Interviewer: What chemical problem does this site pose for a binder?

Designer: The target is an XRE family transcriptional regulator from Microbacteriaceae, and the site spans helices and loops where hydrophobic side chains lie among polar and charged ones. Our nanobody has to cover the greasy parts without leaving polar groups buried and unpaired. Nothing here has been assayed: both the structures and the effects on binding are a model's predictions.

Interviewer: We number sequentially along each chain, so the nanobody follows no antibody scheme.

The target sequence is: MTITTAEQWTQYCRMLGENLSTARAARGLSQEQVARAAGLATFTYQKLEKGESNPGSPANPRLHTLVSLALVLNLELATMLPSAALAKA

The starting nanobody is: EVQLVESGGGVVQPGGSLRLSCAASGFTISKYIMAWYRQAAGIERELIASIFQDGSTNYVDSVKGRFTISRDNSENTMYLQMNSLRAEDTGLYYCARISFYSGPKKYWGQGTLVTVSS

Predicted complex (target, then binder):
Amino acid sequence: MTITTAEQWTQYCRMLGENLSTARAARGLSQEQVARAAGLATFTYQKLEKGESNPGSPANPRLHTLVSLALVLNLELATMLPSAALAKA
Amino acid sequence: EVQLVESGGGVVQPGGSLRLSCAASGFTISKYIMAWYRQAAGIERELIASIFQDGSTNYVDSVKGRFTISRDNSENTMYLQMNSLRAEDTGLYYCARISFYSGPKKYWGQGTLVTVSS
């Protein structure tokens, strides 16, 4: 089973962004603090929280980026990632 | 089924204290990040305090030193001790289990109202 539509992928990316924002807020961290700790430009991280790479385009972060963010936020990667079932038609 | 029930809200004078409770069922609170949010009229809910699985806590600046989040794992209940209350603390207070799978915190209680007025 795969992510087969732009709508499903867009929704998944938004949910990932919401997870990142929620975890960061719970830790009391700014977007700049998380970005710096994960080796990202602040603007790049801000777009990830919105689920975007460019305005209107869904994100597709590399695995290395995802693992770095999980470590910074002190979360299991599996917890940080939305359920793949949410991306199904 | 996950349920959260807030209680302990009421009317209090400035400088007063209240203790809010959040009774949880359907899950073990110590296995999740738990939080208190508040919502003033016309404003989105804001996270004000959180307690992590290891018992560590975090607070927004506006409540630091005045509010204390805690939990009693044997009673599966989270608390918010609110001291030195101010008029700007008036609002609806929600407990939440932090959810990472379904967007906005869908595991909320119904809220308990706190009114600070003279």
């Amino acid at each position: 089973m795969t992510i087969t539509t732009a709508e499903q992928w867009t929704q998944y990316c938004r949910m990932l962004g919401e997870n990142l924002s929620t975890a960061r807020a719970a830790r009391g961290l700014s977007q700049e603090q998380v970005a710096r700790a994960a080796g990202l430009a602040t603007f790049t991280y801000q777009k990830l929280e919105k689920g975007e790479s460019n305005p209107g385009s869904p994100a597709n972060p590399r695995l290395h980026t995802l693992v770095s963010l999980a470590l910074v936020l002190n979360l299991e990667l599996a917890t940080m990632l939305p359920s793949a079932a949410l991306a199904k038609a | 089924e996950v349920q959260l029930v807030e209680s302990g809200g009421g009317v209090v004078q400035p400088g007063g204290s209240l203790r809010l409770s959040c009774a949880a069922s359907g899950f073990t609170i110590s296995k999740y990040i738990m939080a208190w949010y508040r919502q003033a009229a016309g404003i989105e809910r804001e996270l004000i305090a959180s307690i992590f699985q290891d018992g560590s806590t975090n607070y927004v600046d506006s409540v630091k030193g005045r509010f204390t989040i805690s939990r009693d794992n044997s009673e599966n209940t989270m608390y918010l001790q609110m001291n030195s209350l101010r008029a700007e603390d008036t609002g609806l207070y929600y407990c939440a289990r932090i959810s990472f799978y379904s967007g906005p915190k869908k595991y909320w209680g119904q809220g308990t109202l706190v009114t600070v007025s003279s």

What does Ser50→Phe do in the binder's CDR2?

Designer: It is predicted to impair binding. A small hydroxyl gives way to a bulky ring, but neither design can be placed reliably on the target, so crowding is only a guess. The start remains our reference, the best design so far, on which each new swap is made.

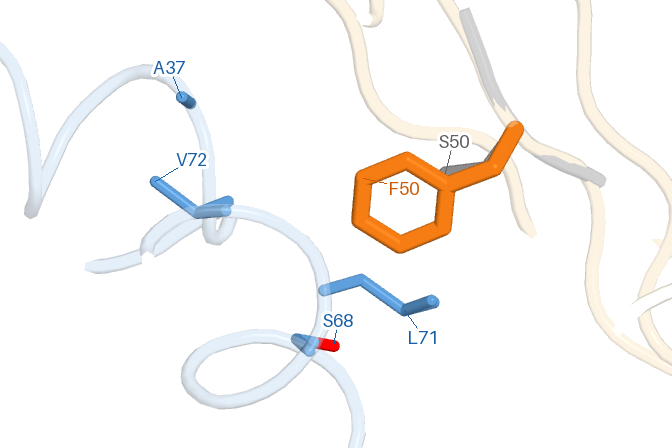
Ser50→Phe with the old binder overlaid on the new pose, showing the old side chain in gray, the new one in orange and target Ala37, Ser68, Leu71 and Val72 in blue. Dashes in these pictures mark polar contacts in a single prediction; some don't hold up in repeat predictions, and the text doesn't count them.

Interviewer: And Pro104→Lys, in CDR3?

Designer: That is predicted to be neutral. It trades a rigid ring for a flexible, positive side chain, but the binding geometry stays uncertain and the reference keeps its proline.

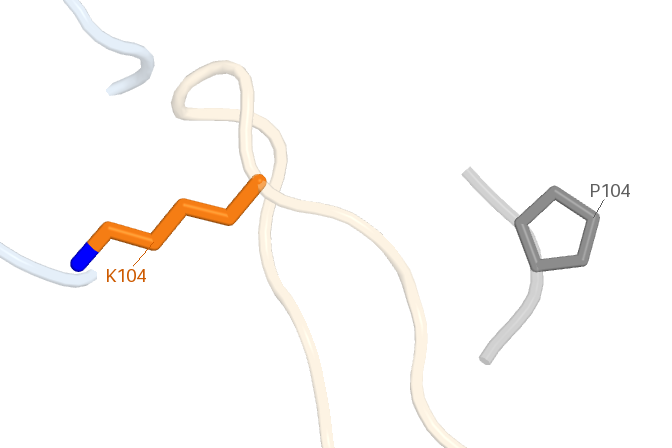
Pro104→Lys with the old binder overlaid on the new pose and no target residue near enough to draw.

Interviewer: What about Asn58→Asp, in CDR2?

Designer: Predicted affinity falls. Aspartate keeps roughly the same shape while adding a negative charge and losing a hydrogen-bond donor. Without a dependable pose, I cannot say which matters.

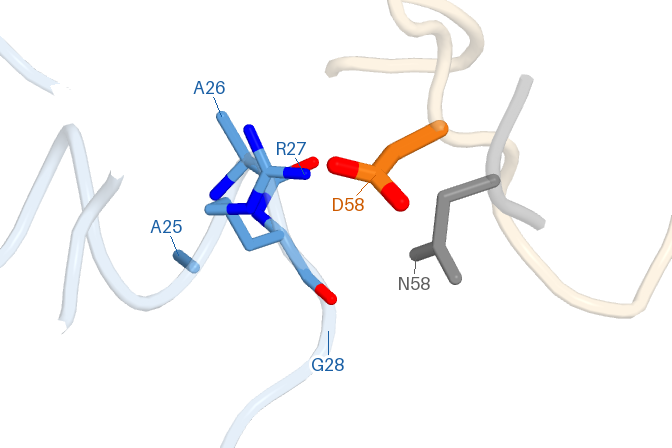
Asn58→Asp with target Ala25, Ala26, Arg27 and Gly28.

Interviewer: And the opposite charge, Asn58→Arg?

Designer: This variant is also expected to be a weaker binder than the reference. There are no trustworthy contacts to read, but since both charges lose, the small neutral amide may be what suits this position.

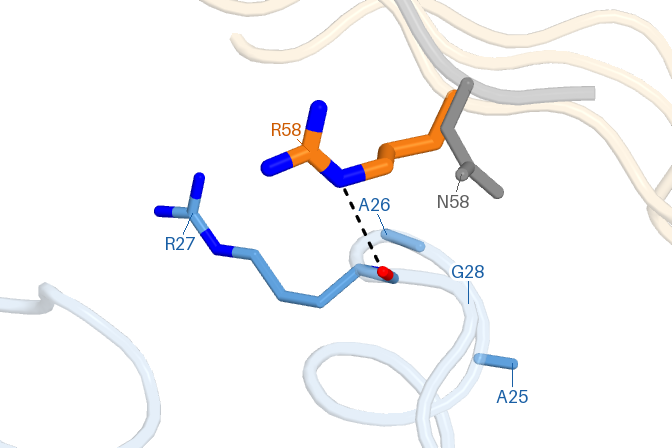
Asn58→Arg with target Ala25, Ala26, Arg27 and Gly28.

Interviewer: How does Gly103→Arg fare in CDR3?

Designer: It is predicted to be deleterious. Glycine permits backbone turns that other residues resist, so arginine might distort the loop, though neither pose is settled enough to show it.

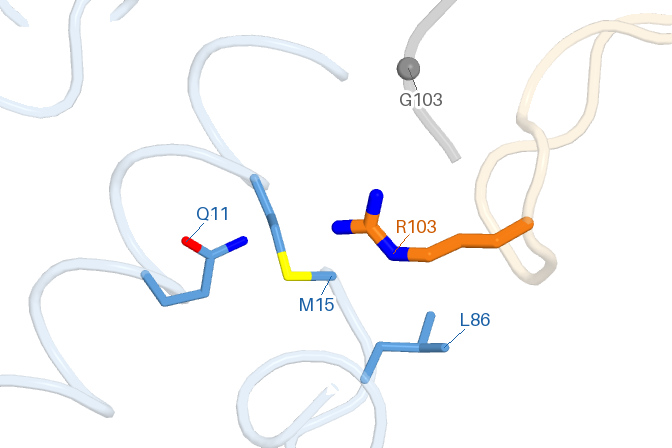
Gly103→Arg with target Gln11, Met15 and Leu86, the old binder overlaid on the new pose.

Interviewer: What happens with Gln53→Lys, in CDR2?

Designer: Predicted affinity is about unchanged. A neutral amide becomes a positive amine, the binder's placement remains unresolved, and glutamine stays.

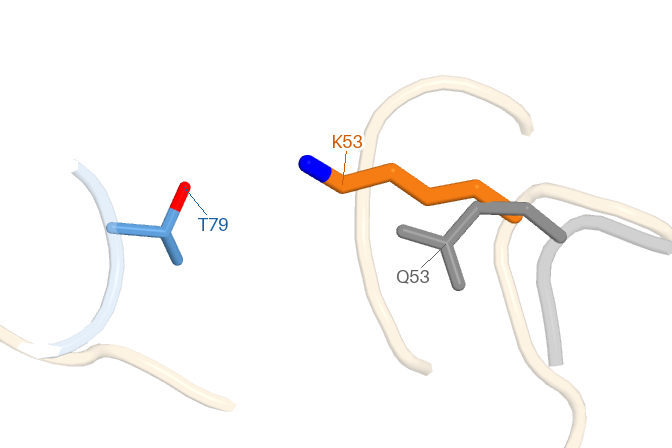
Gln53→Lys with target Thr79.

Interviewer: And Ser50→Ile?

Designer: That variant is less likely to bind, by the model, and again offers no reliable contacts. Isoleucine and phenylalanine are both larger than serine and lack its hydroxyl, which suggests that position 50 favors something small or polar.

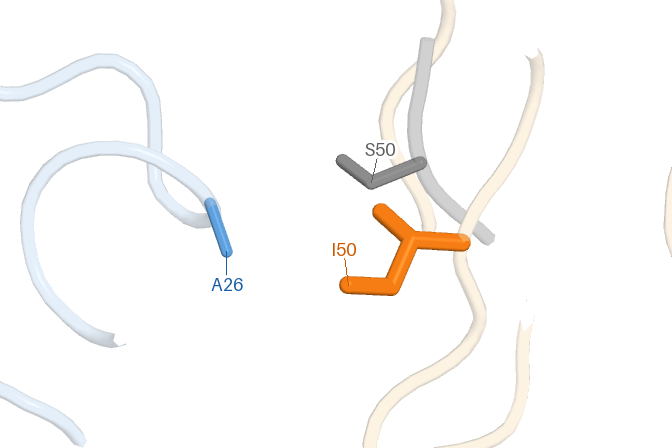
Ser50→Ile with target Ala26.

Interviewer: What does Lys105→Ile do in CDR3?

Designer: It is predicted to improve binding, and this variant becomes the reference. The nanobody now takes a credible pose, yet Ile105 makes no consistent contact with the target, so direct contacts do not explain the gain. Removing a charge or adding a branched side chain may favor a useful loop shape.

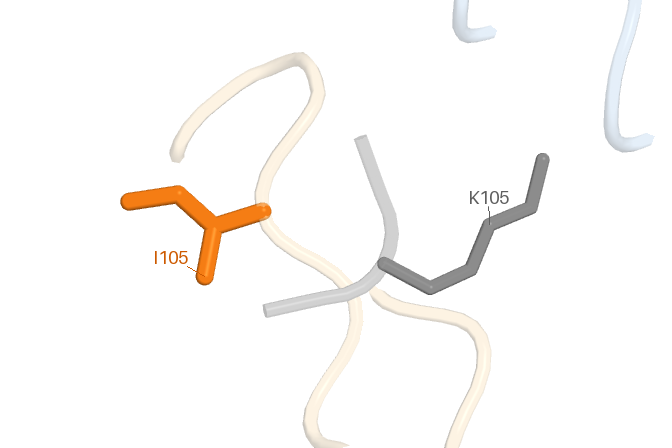
Lys105→Ile with the old binder overlaid on the new pose and no target residue near enough to draw.

Interviewer: With Ile105 in place, what about Asn58→Leu?

Designer: Predicted affinity falls sharply. In the reference, Asn58 rests against target Arg27, whereas with leucine the model loses a clear placement for the binder. Leucine is similar in size but nonpolar. Together with the aspartate and arginine results, this suggests a preference for a neutral polar group beside that target arginine.

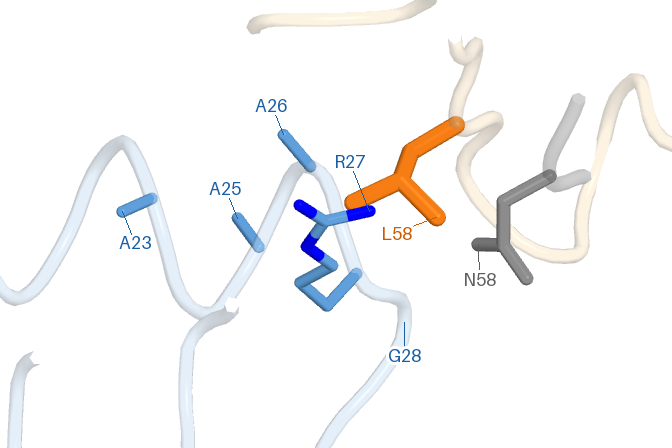
Asn58→Leu with target Ala23, Ala25, Ala26, Arg27 and Gly28.

Interviewer: And Lys106→Phe, in CDR3?

Designer: This is expected to be a stronger binder, so Phe106 joins Ile105 in the reference. The lysine has no lasting target contact, while the ring lies against target Thr22, whose methyl group offers a small hydrophobic surface.

Contacts shift elsewhere too. Binder Phe52 now meets target Leu75, and binder Asp54 and Ser56 gain hydrogen bonds to target Asn74 and Arg27, respectively. Meanwhile, binder Leu47, Ser50 and Ile98 lose their respective contacts with target Ala25, Ala26 and Thr22. The benefit may come from this resettling as well as from the ring itself.

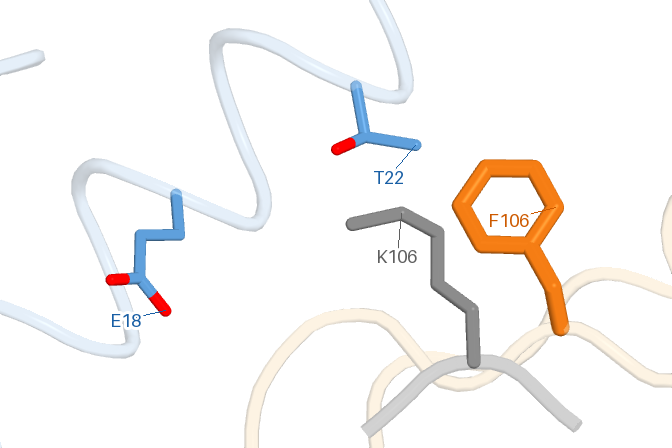
Lys106→Phe with target Glu18 and Thr22.

Interviewer: How does Phe100→Leu, in the same loop, compare?

Designer: Predicted affinity rises, and Leu100 is carried forward. Phe100 has a backbone hydrogen bond to target Asn19 and sits against Asn19, Thr22 and Ala23. Leucine keeps all of that except the Ala23 contact. No new contact accounts for the gain, but a smaller, more adaptable hydrophobic group may fit this helix more comfortably.

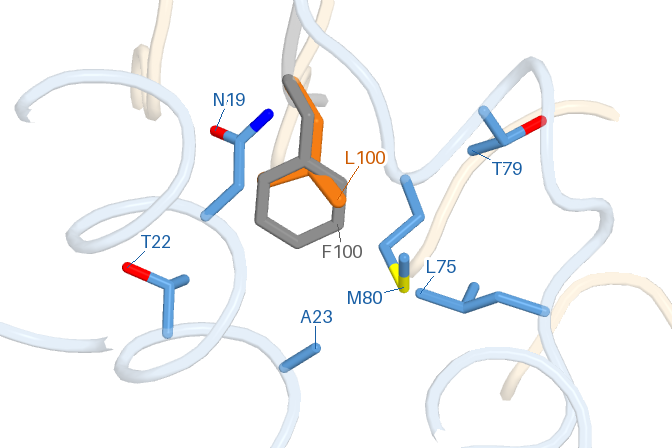
Phe100→Leu with target Asn19, Thr22, Ala23, Leu75, Thr79 and Met80.

Interviewer: What about Leu100→Thr?

Designer: It is predicted to be strongly deleterious. Leucine's contacts with target Asn19 and Thr22 give way to an uncertain pose. Threonine is shorter, polar and branched close to the backbone, so it probably lacks the hydrophobic reach that both leucine and phenylalanine supply. Leucine stays.

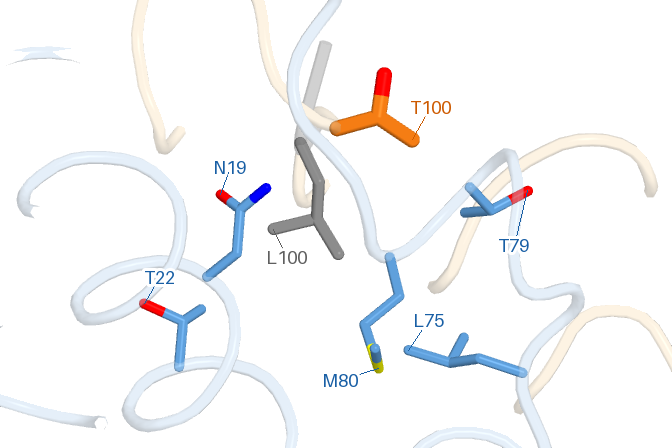
Leu100→Thr with target Asn19, Thr22, Leu75, Thr79 and Met80, the variant overlaid on the reference pose.

Interviewer: And its CDR3 neighbor, Tyr101→Gly?

Designer: That variant is far less likely to bind, by the model. Tyr101 leans on Ser83 in a target loop and hydrogen-bonds to it, both backbone to backbone and through a further link. With glycine, no convincing pose remains. Glycine could still make a backbone bond in principle, so the likely costs are the missing side chain and a floppier loop.

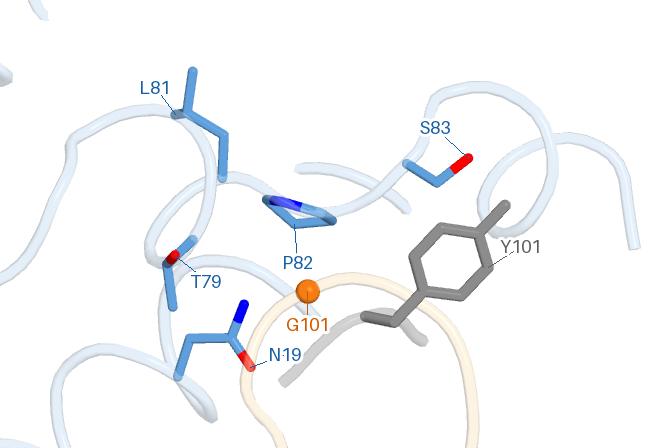
Tyr101→Gly with target Asn19, Thr79, Leu81, Pro82 and Ser83.

Interviewer: What does Asn58→Asp do on the current reference?

Designer: It is predicted to impair binding severely. Asn58 lies against target Arg27, and the aspartate variant cannot be placed with confidence. One might expect a salt bridge, but a carboxylate is costly to strip of water and may lack the geometry to repay that cost. The result again points toward the neutral amide.

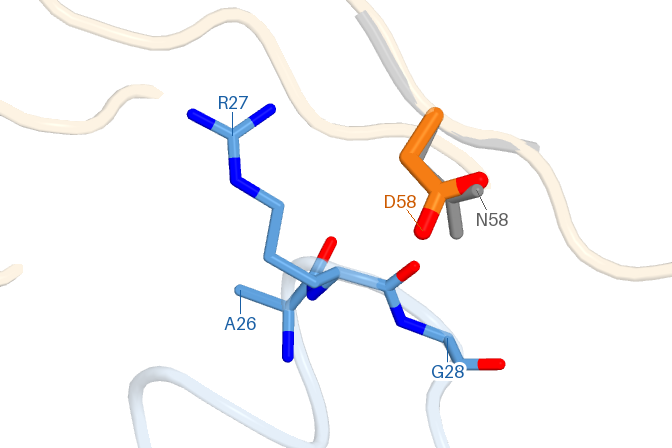
Asn58→Asp with target Ala26, Arg27 and Gly28, the variant overlaid on the reference pose.

Interviewer: How about Ser56→Arg, also in CDR2?

Designer: This is expected to be a much weaker binder. Ser56 hydrogen-bonds to target Arg27, and the swap leaves the complex poorly defined. Putting a long positive side chain beside another plausibly brings both repulsion and crowding.

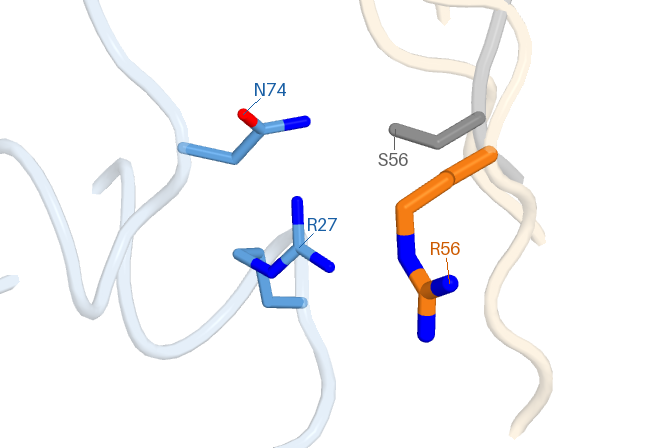
Ser56→Arg with target Arg27 and Asn74.

Interviewer: And Gln53→Lys on this reference?

Designer: Here it is predicted to be deleterious, although it is neutral on the starting design. Gln53 only grazes target Leu75 and Thr79, while lysine forms a salt bridge with target Glu76 and a hydrogen bond to Thr79. Those contacts do not explain the loss. Perhaps they fail to repay the cost of immobilizing and partly dehydrating the lysine.

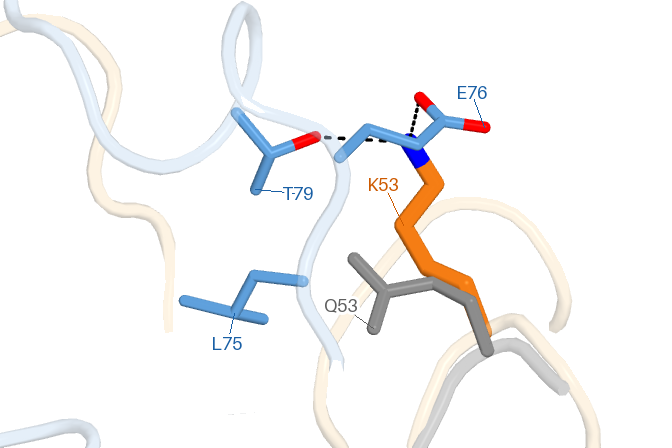
Gln53→Lys with target Leu75, Glu76 and Thr79.

Interviewer: What does Phe52→Tyr do in CDR2?

Designer: Predicted affinity falls steeply. Phe52 nestles against target Ala26, Arg27 and Leu75. Tyrosine keeps the Arg27 and Leu75 contacts, reaches Asn74 and hydrogen-bonds to the target backbone at Ala23 and Arg27. However, it loses Ala26, and binder Pro104 comes away from target Asn19. I infer that making room for the hydroxyl shifts the binder enough to outweigh the new bonds.

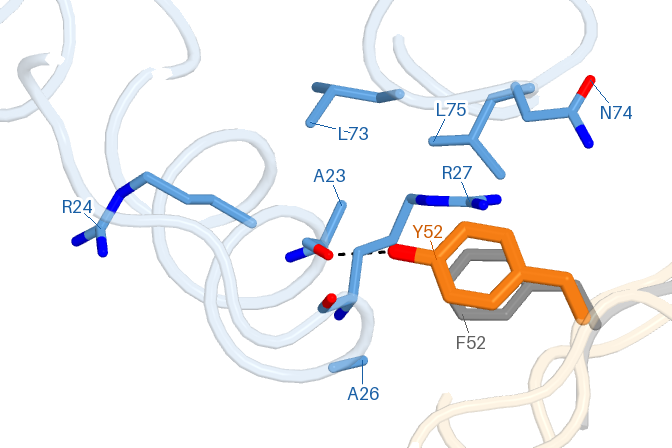
Phe52→Tyr with target Ala23, Arg24, Ala26, Arg27, Leu73, Asn74 and Leu75.

Interviewer: Which design ranks best overall?

Designer: The one combining Lys105→Ile, Lys106→Phe and Phe100→Leu. It is expected to be a far stronger binder than the start, though its modelled interface carries only moderate confidence.

Its sequence is: EVQLVESGGGVVQPGGSLRLSCAASGFTISKYIMAWYRQAAGIERELIASIFQDGSTNYVDSVKGRFTISRDNSENTMYLQMNSLRAEDTGLYYCARISLYSGPIFYWGQGTLVTVSS

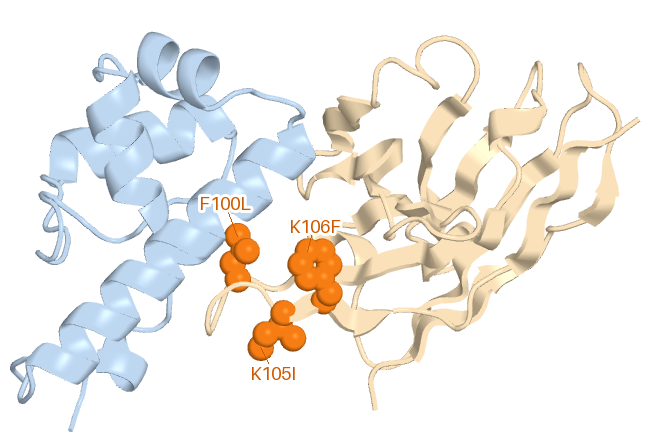
The whole final complex, with the target pale blue, the binder pale orange and the changed side chains Leu100, Ile105 and Phe106 as orange spheres.

Interviewer: So what does this target want from a binder?

Designer: The predictions favor an interface carried mainly by CDR3 and CDR2. In CDR3, they favor a medium-sized hydrophobic residue, Leu100, against target Asn19 and Thr22, an aromatic Phe106 on Thr22, and Tyr101 against target Ser83. Position 105 does better with isoleucine than lysine, apparently indirectly. Binder Pro104 covers target Glu18, Asn19 and Thr22, although its replacement by lysine in the starting design is predicted to be neutral.

In CDR2, they favor a plain aromatic ring at Phe52 against target Ala26, Arg27 and Leu75, with the small, neutral, polar Ser56 and Asn58 beside Arg27. Binder Ser50 hydrogen-bonds to the backbone of target Ala26, and binder Asp54 to target Asn74. Ile33 in CDR1 and Leu47 in the framework add contacts with target Leu75 and Ala26, respectively, though no swap probes positions 33, 47 or 54.

The predictions argue against bulky hydrophobic groups at binder position 50, an added hydroxyl at 52, lysine at 53, arginine at 56, and either charge or leucine at 58. They also disfavor cutting Leu100 back to threonine or Tyr101 to glycine. On this surface, they appear to reward a close fit more than an extra hydrogen bond or salt bridge.